# Side-chain changes in a minibinder for the terminase small subunit

The target was the terminase small subunit from Methylobacteriaceae.

Target sequence: MTEPPYYGTAEPLRDFVAECLTQVQFYAGMGVDYAAAKDDTGLTYSTRRAVAALKHGVAILKMLEEKNAADLQAQQLARAEQQGADVALGLRGRDG

Starting binder sequence: SSENLTEQERRNLKEIFLVANMAIAMIMYPEKVSLEDKKEFLSEYESLIEKVKNLKIGRKKMPYFKEILKKFKAVIKEHEAQ

The two are predicted to dock like this:
């Protein structure tokens, strides 16, 4: 998949980050329960799953940052093109 | 009916729905996850399917979990071909 269907907006990326953070909350809660029960196997599992969820959430957050940077760059290019057109119209008017 | 789930069974069902949502995220944005991380995630997802497959709710939702599994395996296969 070279171009995901949500590349044109930031909202799906934010939703996926929130989903990852929801999973961090879930596994952190499990971890607290396992620690209270002195279940080191469960504590290890829940901790590792929380880390994995956060790692994936950070990766999606980086996609959001890249999207925002691309949108800003596109806006800056459009302004430069408009400025070039304005200069050309001014020069043509002076020459005409 | 199977409405009287143990605490552990309730946790397993809640967990697989969350993990299925994560699988969907990896299907949508596969380029941010290494092949090694995808394979580890596949193992965890398959393990959760086994934990819920004999529960009434798990059997009812199994087509949903299996469709996501199929798509996720396809993402892994595509990554391996690169």

All structures and binding effects described here were computed, and none was measured.

## Round 1: lysine in place of Arg11

The starting binder could not be placed reliably on the target, so its Arg11, in the first helix, had no assignable partners. The lysine variant was predicted to bind worse. It kept the positive charge, but its placement was also uncertain, leaving the loss unexplained.

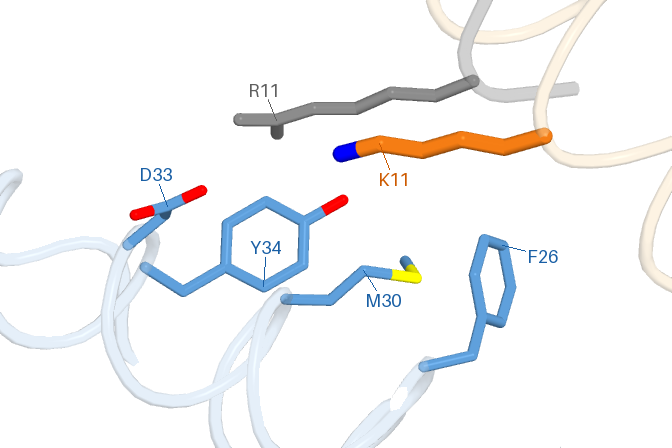
Lysine (orange) in place of binder Arg11 (gray), with target Phe26, Met30, Asp33 and Tyr34 in blue. In every panel, a dashed line is a polar contact in that particular model; the text goes by what most predictions agree on, which may be fewer bonds.

## Round 2: phenylalanine in place of Val33

Val33 lay in the binder's loop, its partners unknown. With phenylalanine there, the binder was predicted to underperform the running best. No dependable model of the complex showed where the larger ring went.

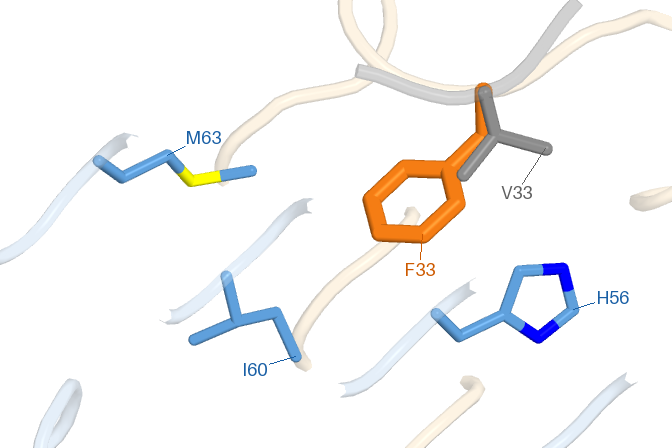
Phenylalanine in place of binder Val33, with target His56, Ile60 and Met63.

## Round 3: glutamate in place of Ile27

This change put a charge at a hydrophobic position in the binder's first helix. Modeling suggested that the binder lost affinity. Neither version docked convincingly, so I could not trace the cause.

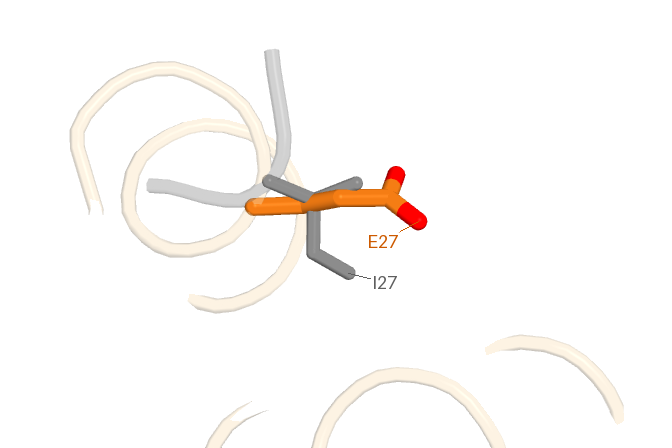
Glutamate in place of binder Ile27, with no target residue near enough to draw.

## Round 4: isoleucine in place of Leu18

At binder Leu18, also in the first helix, isoleucine moved the side-chain branch closer to the backbone. The computed effect on binding was unfavorable. Contacts remained undefined, though isoleucine's lower preference for helices may have mattered.

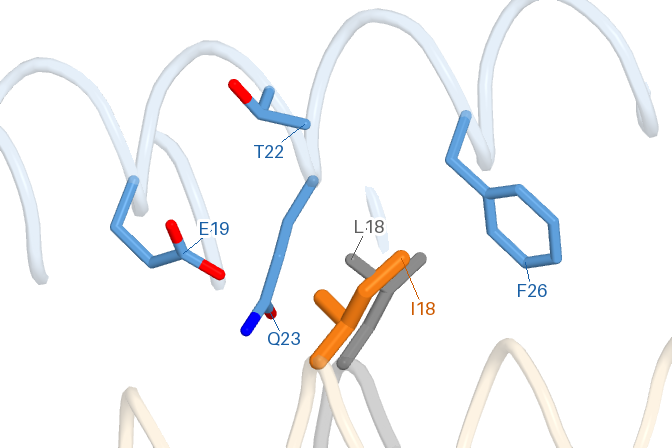
Isoleucine in place of binder Leu18, with target Glu19, Thr22, Gln23 and Phe26.

## Round 5: aspartate in place of Glu31

Aspartate shortened the binder's loop residue Glu31 while keeping its charge. What this did, basically, was leave predicted binding as it was. The complex stayed ill defined, and the starting design remained the running best.

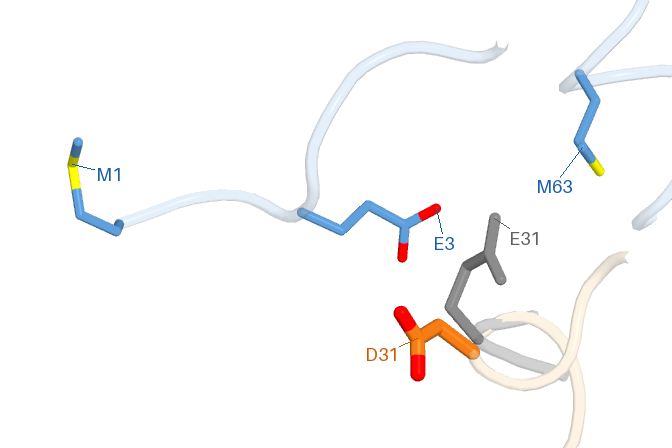
Aspartate in place of binder Glu31, with target Met1, Glu3 and Met63.

## Round 6: tyrosine in place of Asn21

The small amide of Asn21, in the binder's first helix, gave way to an aromatic ring. Against the running best, the predicted outcome was a loss. Without a trustworthy placement, I could not tell whether bulk was responsible.

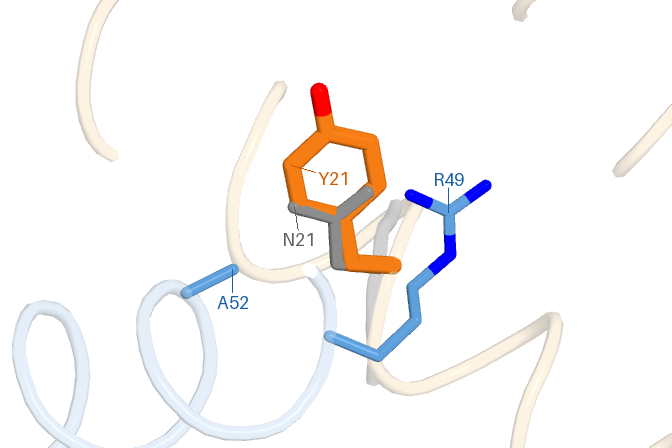
Tyrosine in place of binder Asn21, with the old binder overlaid on the new pose, beside target Arg49 and Ala52.

## Round 7: leucine in place of Glu7

Binder Glu7 sat early in the first helix, with no established partners. The leucine variant was expected to bind about equally well and was not kept. Leucine made no consistent contact with the target, which may explain the indifference.

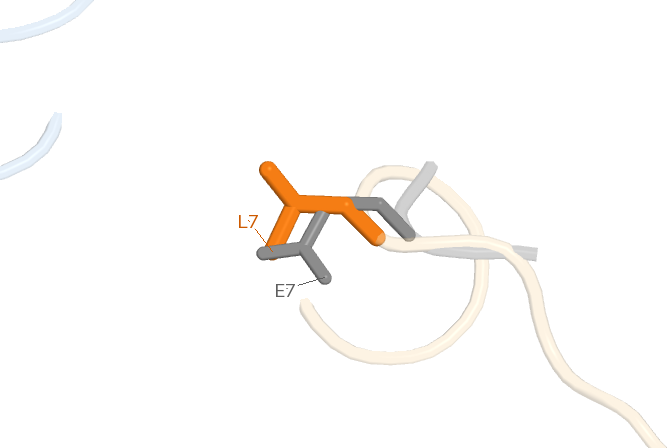
Leucine in place of binder Glu7, with no target residue near enough to draw.

## Round 8: valine in place of Tyr29

The contacts of Tyr29, in the binder's loop, were likewise undetermined. With valine there, the binder matched the running best in predicted binding without displacing it. Valine rested against target Leu13, Phe16 and Met63, suggesting that a smaller nonpolar group could suit that greasy patch.

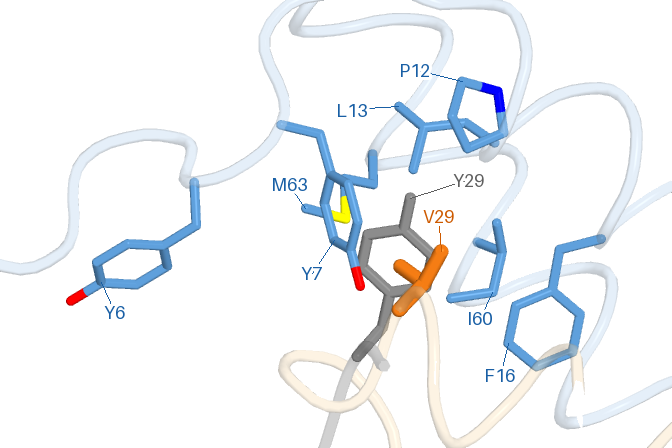
Valine in place of binder Tyr29, with target residues including Leu13, Phe16 and Met63.

## Round 9: glutamine in place of Asp37

Glutamine removed the negative charge of Asp37 in the binder's second helix. The calculations suggested that affinity fell. Both complexes were too uncertain to reveal a broken interaction.

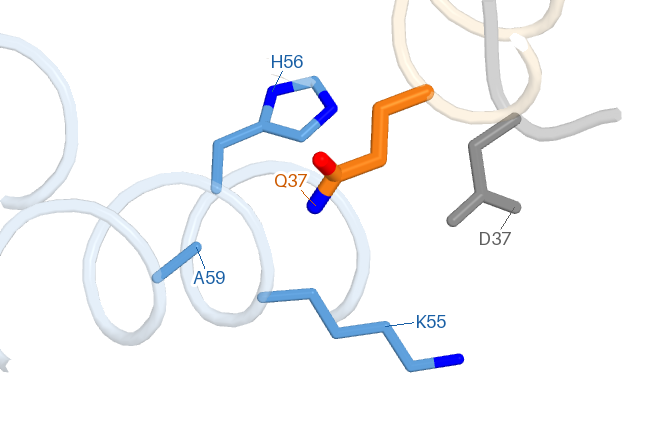
Glutamine in place of binder Asp37, with target Lys55, His56 and Ala59.

## Round 10: lysine in place of Met28

Met28 closed the binder's first helix, its partners unresolved. Lysine was neutral for computed binding and was not adopted. It found no lasting partner on the target, so its charge may simply have stayed in solvent.

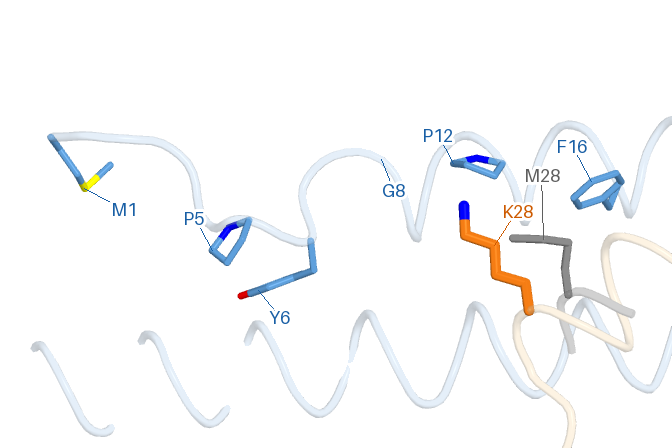
Lysine in place of binder Met28, with target residues including Tyr6, Pro12 and Phe16.

## Round 11: isoleucine in place of Met22, phenylalanine in place of Ile24

Two hydrophobic residues in the binder's first helix changed shape together. The net effect was to reduce predicted binding. With no reliable contacts before or after, neither change could be singled out.

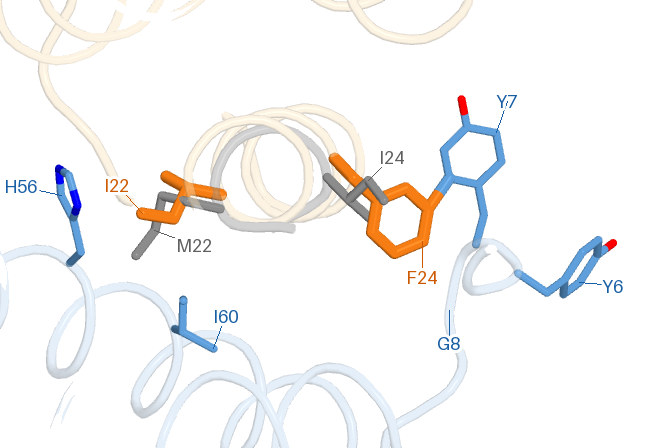
Isoleucine and phenylalanine in place of binder Met22 and Ile24, with the old binder overlaid on the new pose, near target Tyr6, Tyr7, His56 and Ile60.

## Round 12: asparagine in place of Val33

This time the binder's loop valine became a polar amide. Compared with the running best, the modeled result was a loss. The binding geometry stayed unsettled and offered no explanation.

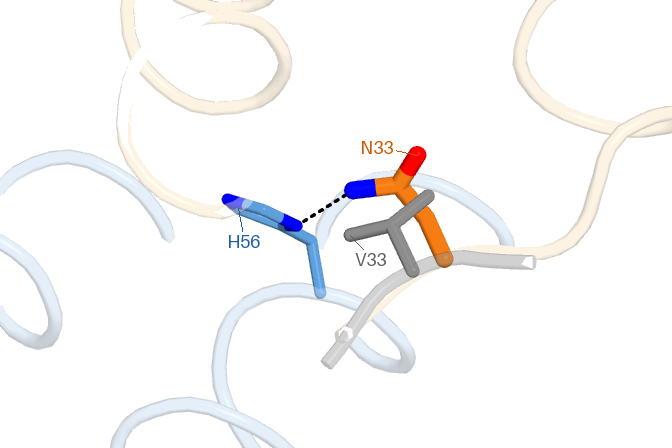
Asparagine in place of binder Val33, with target His56.

## Round 13: methionine in place of Lys14, leucine in place of Val19

These changes removed a charge and enlarged a nonpolar side chain in the binder's first helix. The double variant was predicted to bind the target less well. Neither complex was clear enough to apportion the effect, and the starting design still stood.

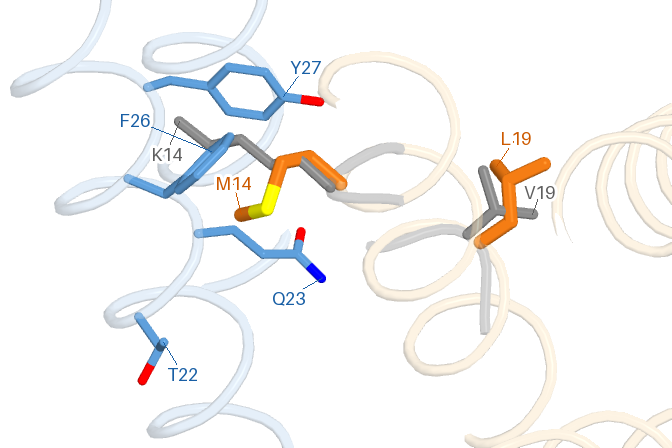
Methionine and leucine in place of binder Lys14 and Val19, with the old binder overlaid on the new pose, near target Thr22, Gln23, Phe26 and Tyr27.

## Round 14: alanine in place of Lys32

Lys32 was a long, charged residue in the binder's loop, without definable contacts. With alanine there, the binder was predicted to outbind the running best by a wide margin, and it became the new running best.

The complex now had a credible arrangement, with the alanine methyl against target Met63. My inference was that a small nonpolar group fitted this surface, where lysine would have been crowded or partly stripped of water.

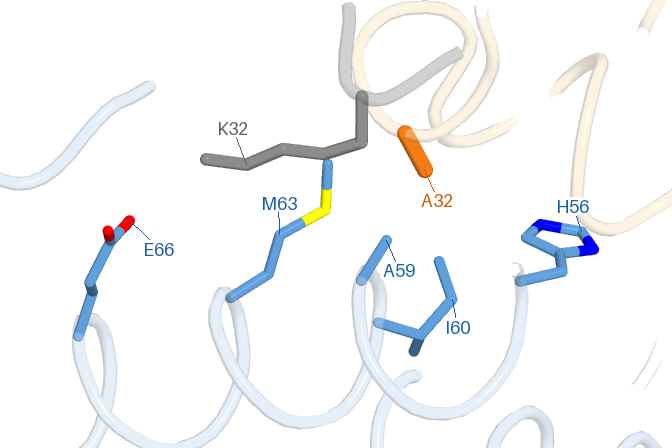
Alanine in place of binder Lys32, with target His56, Ala59, Ile60, Met63 and Glu66.

## Round 15: asparagine in place of Tyr29

In the running best, the binder's loop Tyr29 lay against target Tyr7, Leu13, Phe16 and Met63. Modeling suggested that with asparagine the binder lost a great deal of affinity.

Asparagine reached only target Phe16. Binder Ile24 also left Phe16, and binder Asp37 lost its salt bridge to target Lys55, although binder Arg11 picked up target Tyr34. Since valine had been tolerated in the starting design, this patch seemed to need nonpolar cover more than a ring as such.

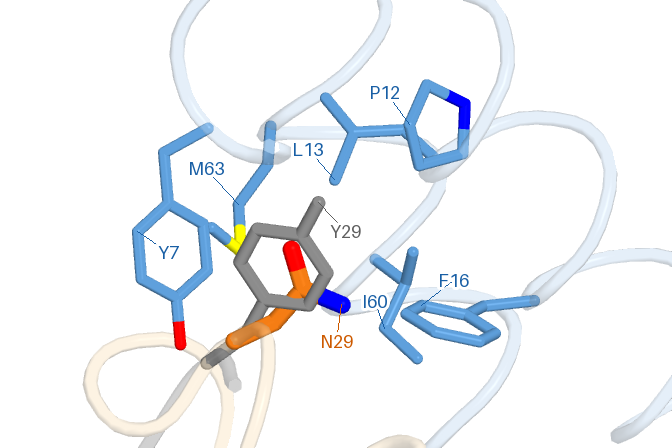
Asparagine in place of binder Tyr29, with target residues including Tyr7, Leu13, Phe16 and Met63.

## Round 16: lysine in place of Glu7, glutamate in place of Phe41

Binder Glu7 had no persistent target contact, while Phe41, in the binder's second helix, only grazed target Arg49. The pair of changes was favorable for predicted binding, and both were carried forward.

Binder Glu41 formed a salt bridge with Arg49, and binder Glu44 gained a hydrogen bond and packing with target Tyr45. The new lysine still had no regular partner. Charge pairing looked the likelier cause, but neither change was tested alone.

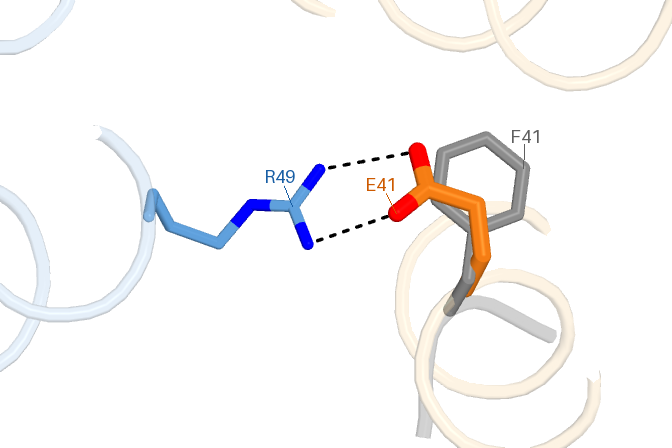
Glutamate in place of binder Phe41, with target Arg49.

## Round 17: tryptophan in place of Met22, phenylalanine in place of Glu44

Met22, in the binder's first helix, nestled among target Cys20, Gln23, Ala53 and His56. Glu44, in its second, hydrogen-bonded to target Tyr45 and leaned on both Tyr45 and Arg49. What the two aromatic replacements did was sharply reduce predicted binding.

Tryptophan retained only His56, which binder Met26 no longer touched. Phenylalanine preserved the packing but lost the hydrogen bond. The indole may have been too large for the space methionine filled, though either change could have driven the loss.

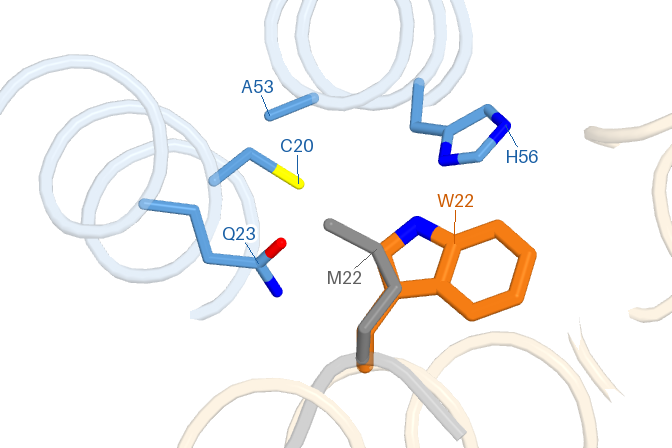
Tryptophan in place of binder Met22, with target Cys20, Gln23, Ala53 and His56.

## Round 18: serine in place of Lys14

Binder Lys14 met target Phe26 from the first helix. Against the running best, the predicted outcome for serine was a wash, so lysine stayed. Serine still touched Phe26, suggesting that neither length nor charge mattered much here.

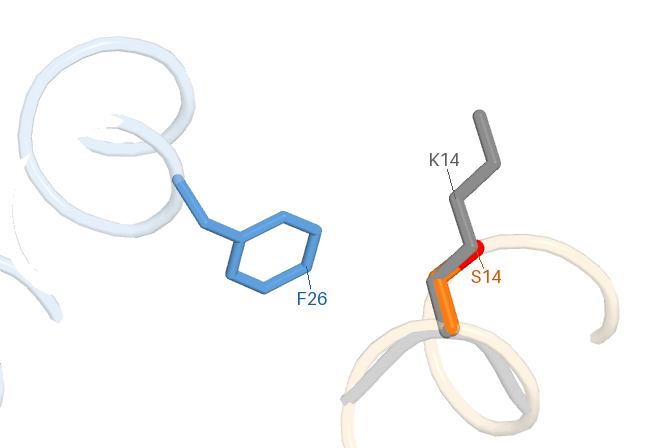
Serine in place of binder Lys14, with target Phe26.

## Round 19: phenylalanine in place of Val33

The binder's loop Val33 now rested on target His56. The phenylalanine variant was predicted to bind better, and it became the running best.

The ring spanned target His56 and Ile60. Binder Asp37 and Glu41 also settled against His56, with Glu41 adding a hydrogen bond. The same change had been unfavorable in round 2, so the extra bulk apparently helped only once the intervening changes had seated the binder.

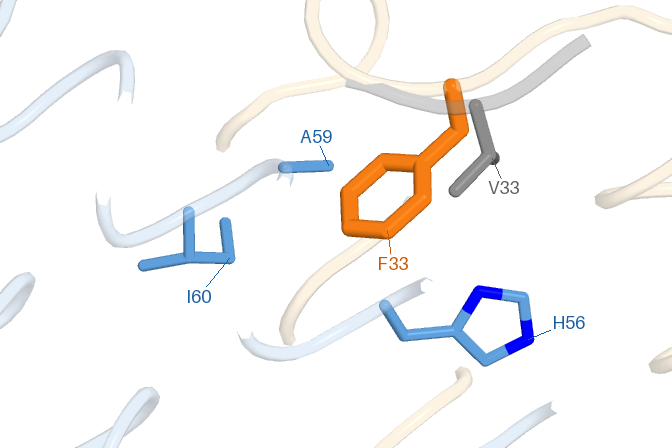
Phenylalanine in place of binder Val33, with target His56, Ala59 and Ile60.

## The overall best design

The best binder carried lysine in place of Glu7, alanine in place of Lys32, phenylalanine in place of Val33 and glutamate in place of Phe41. It was predicted to bind far better than the start, through a confidently modeled interface.

Final binder sequence: SSENLTKQERRNLKEIFLVANMAIAMIMYPEAFSLEDKKEELSEYESLIEKVKNLKIGRKKMPYFKEILKKFKAVIKEHEAQ

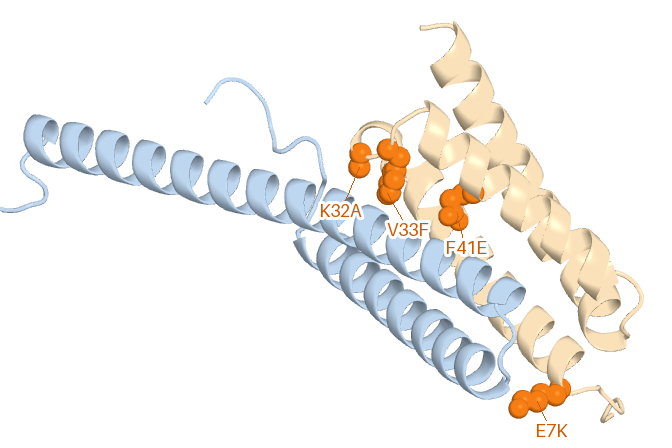
The whole final complex, with the target pale blue, the binder pale orange and side chains that differ from the start as orange spheres.

## What this target wanted from a binder

The predictions favored nonpolar loop side chains over target Leu13, Phe16, His56, Ile60 and Met63. On the binder, that meant a hydrophobic residue at 29, a small one at 32 and, in the improved background, an aromatic at 33. Along the first helix, binder Ile24, Ala25 and Met28 covered target Phe16, binder Leu18 met target Gln23 and Phe26, and the binder's flexible Met22 fitted against target Cys20, Gln23 and His56.

Elsewhere the models favored complementary polar groups. Binder Arg11, Asp37 and Glu41 formed salt bridges with target Asp33, Lys55 and Arg49, respectively. Hydrogen bonds joined binder Glu15 to target Tyr27 and Tyr45, binder Asn21 to target Glu19, and binder Glu44 to target Tyr45. Binder positions 7 and 14 appeared tolerant.

The predictions argued against giving the binder lysine at 32, asparagine at 29 or 33, glutamine at 37, or large aromatics at 22 and 44 together. Losses seen before the binder had a settled placement deserved the most caution, since one of them reversed in a later background.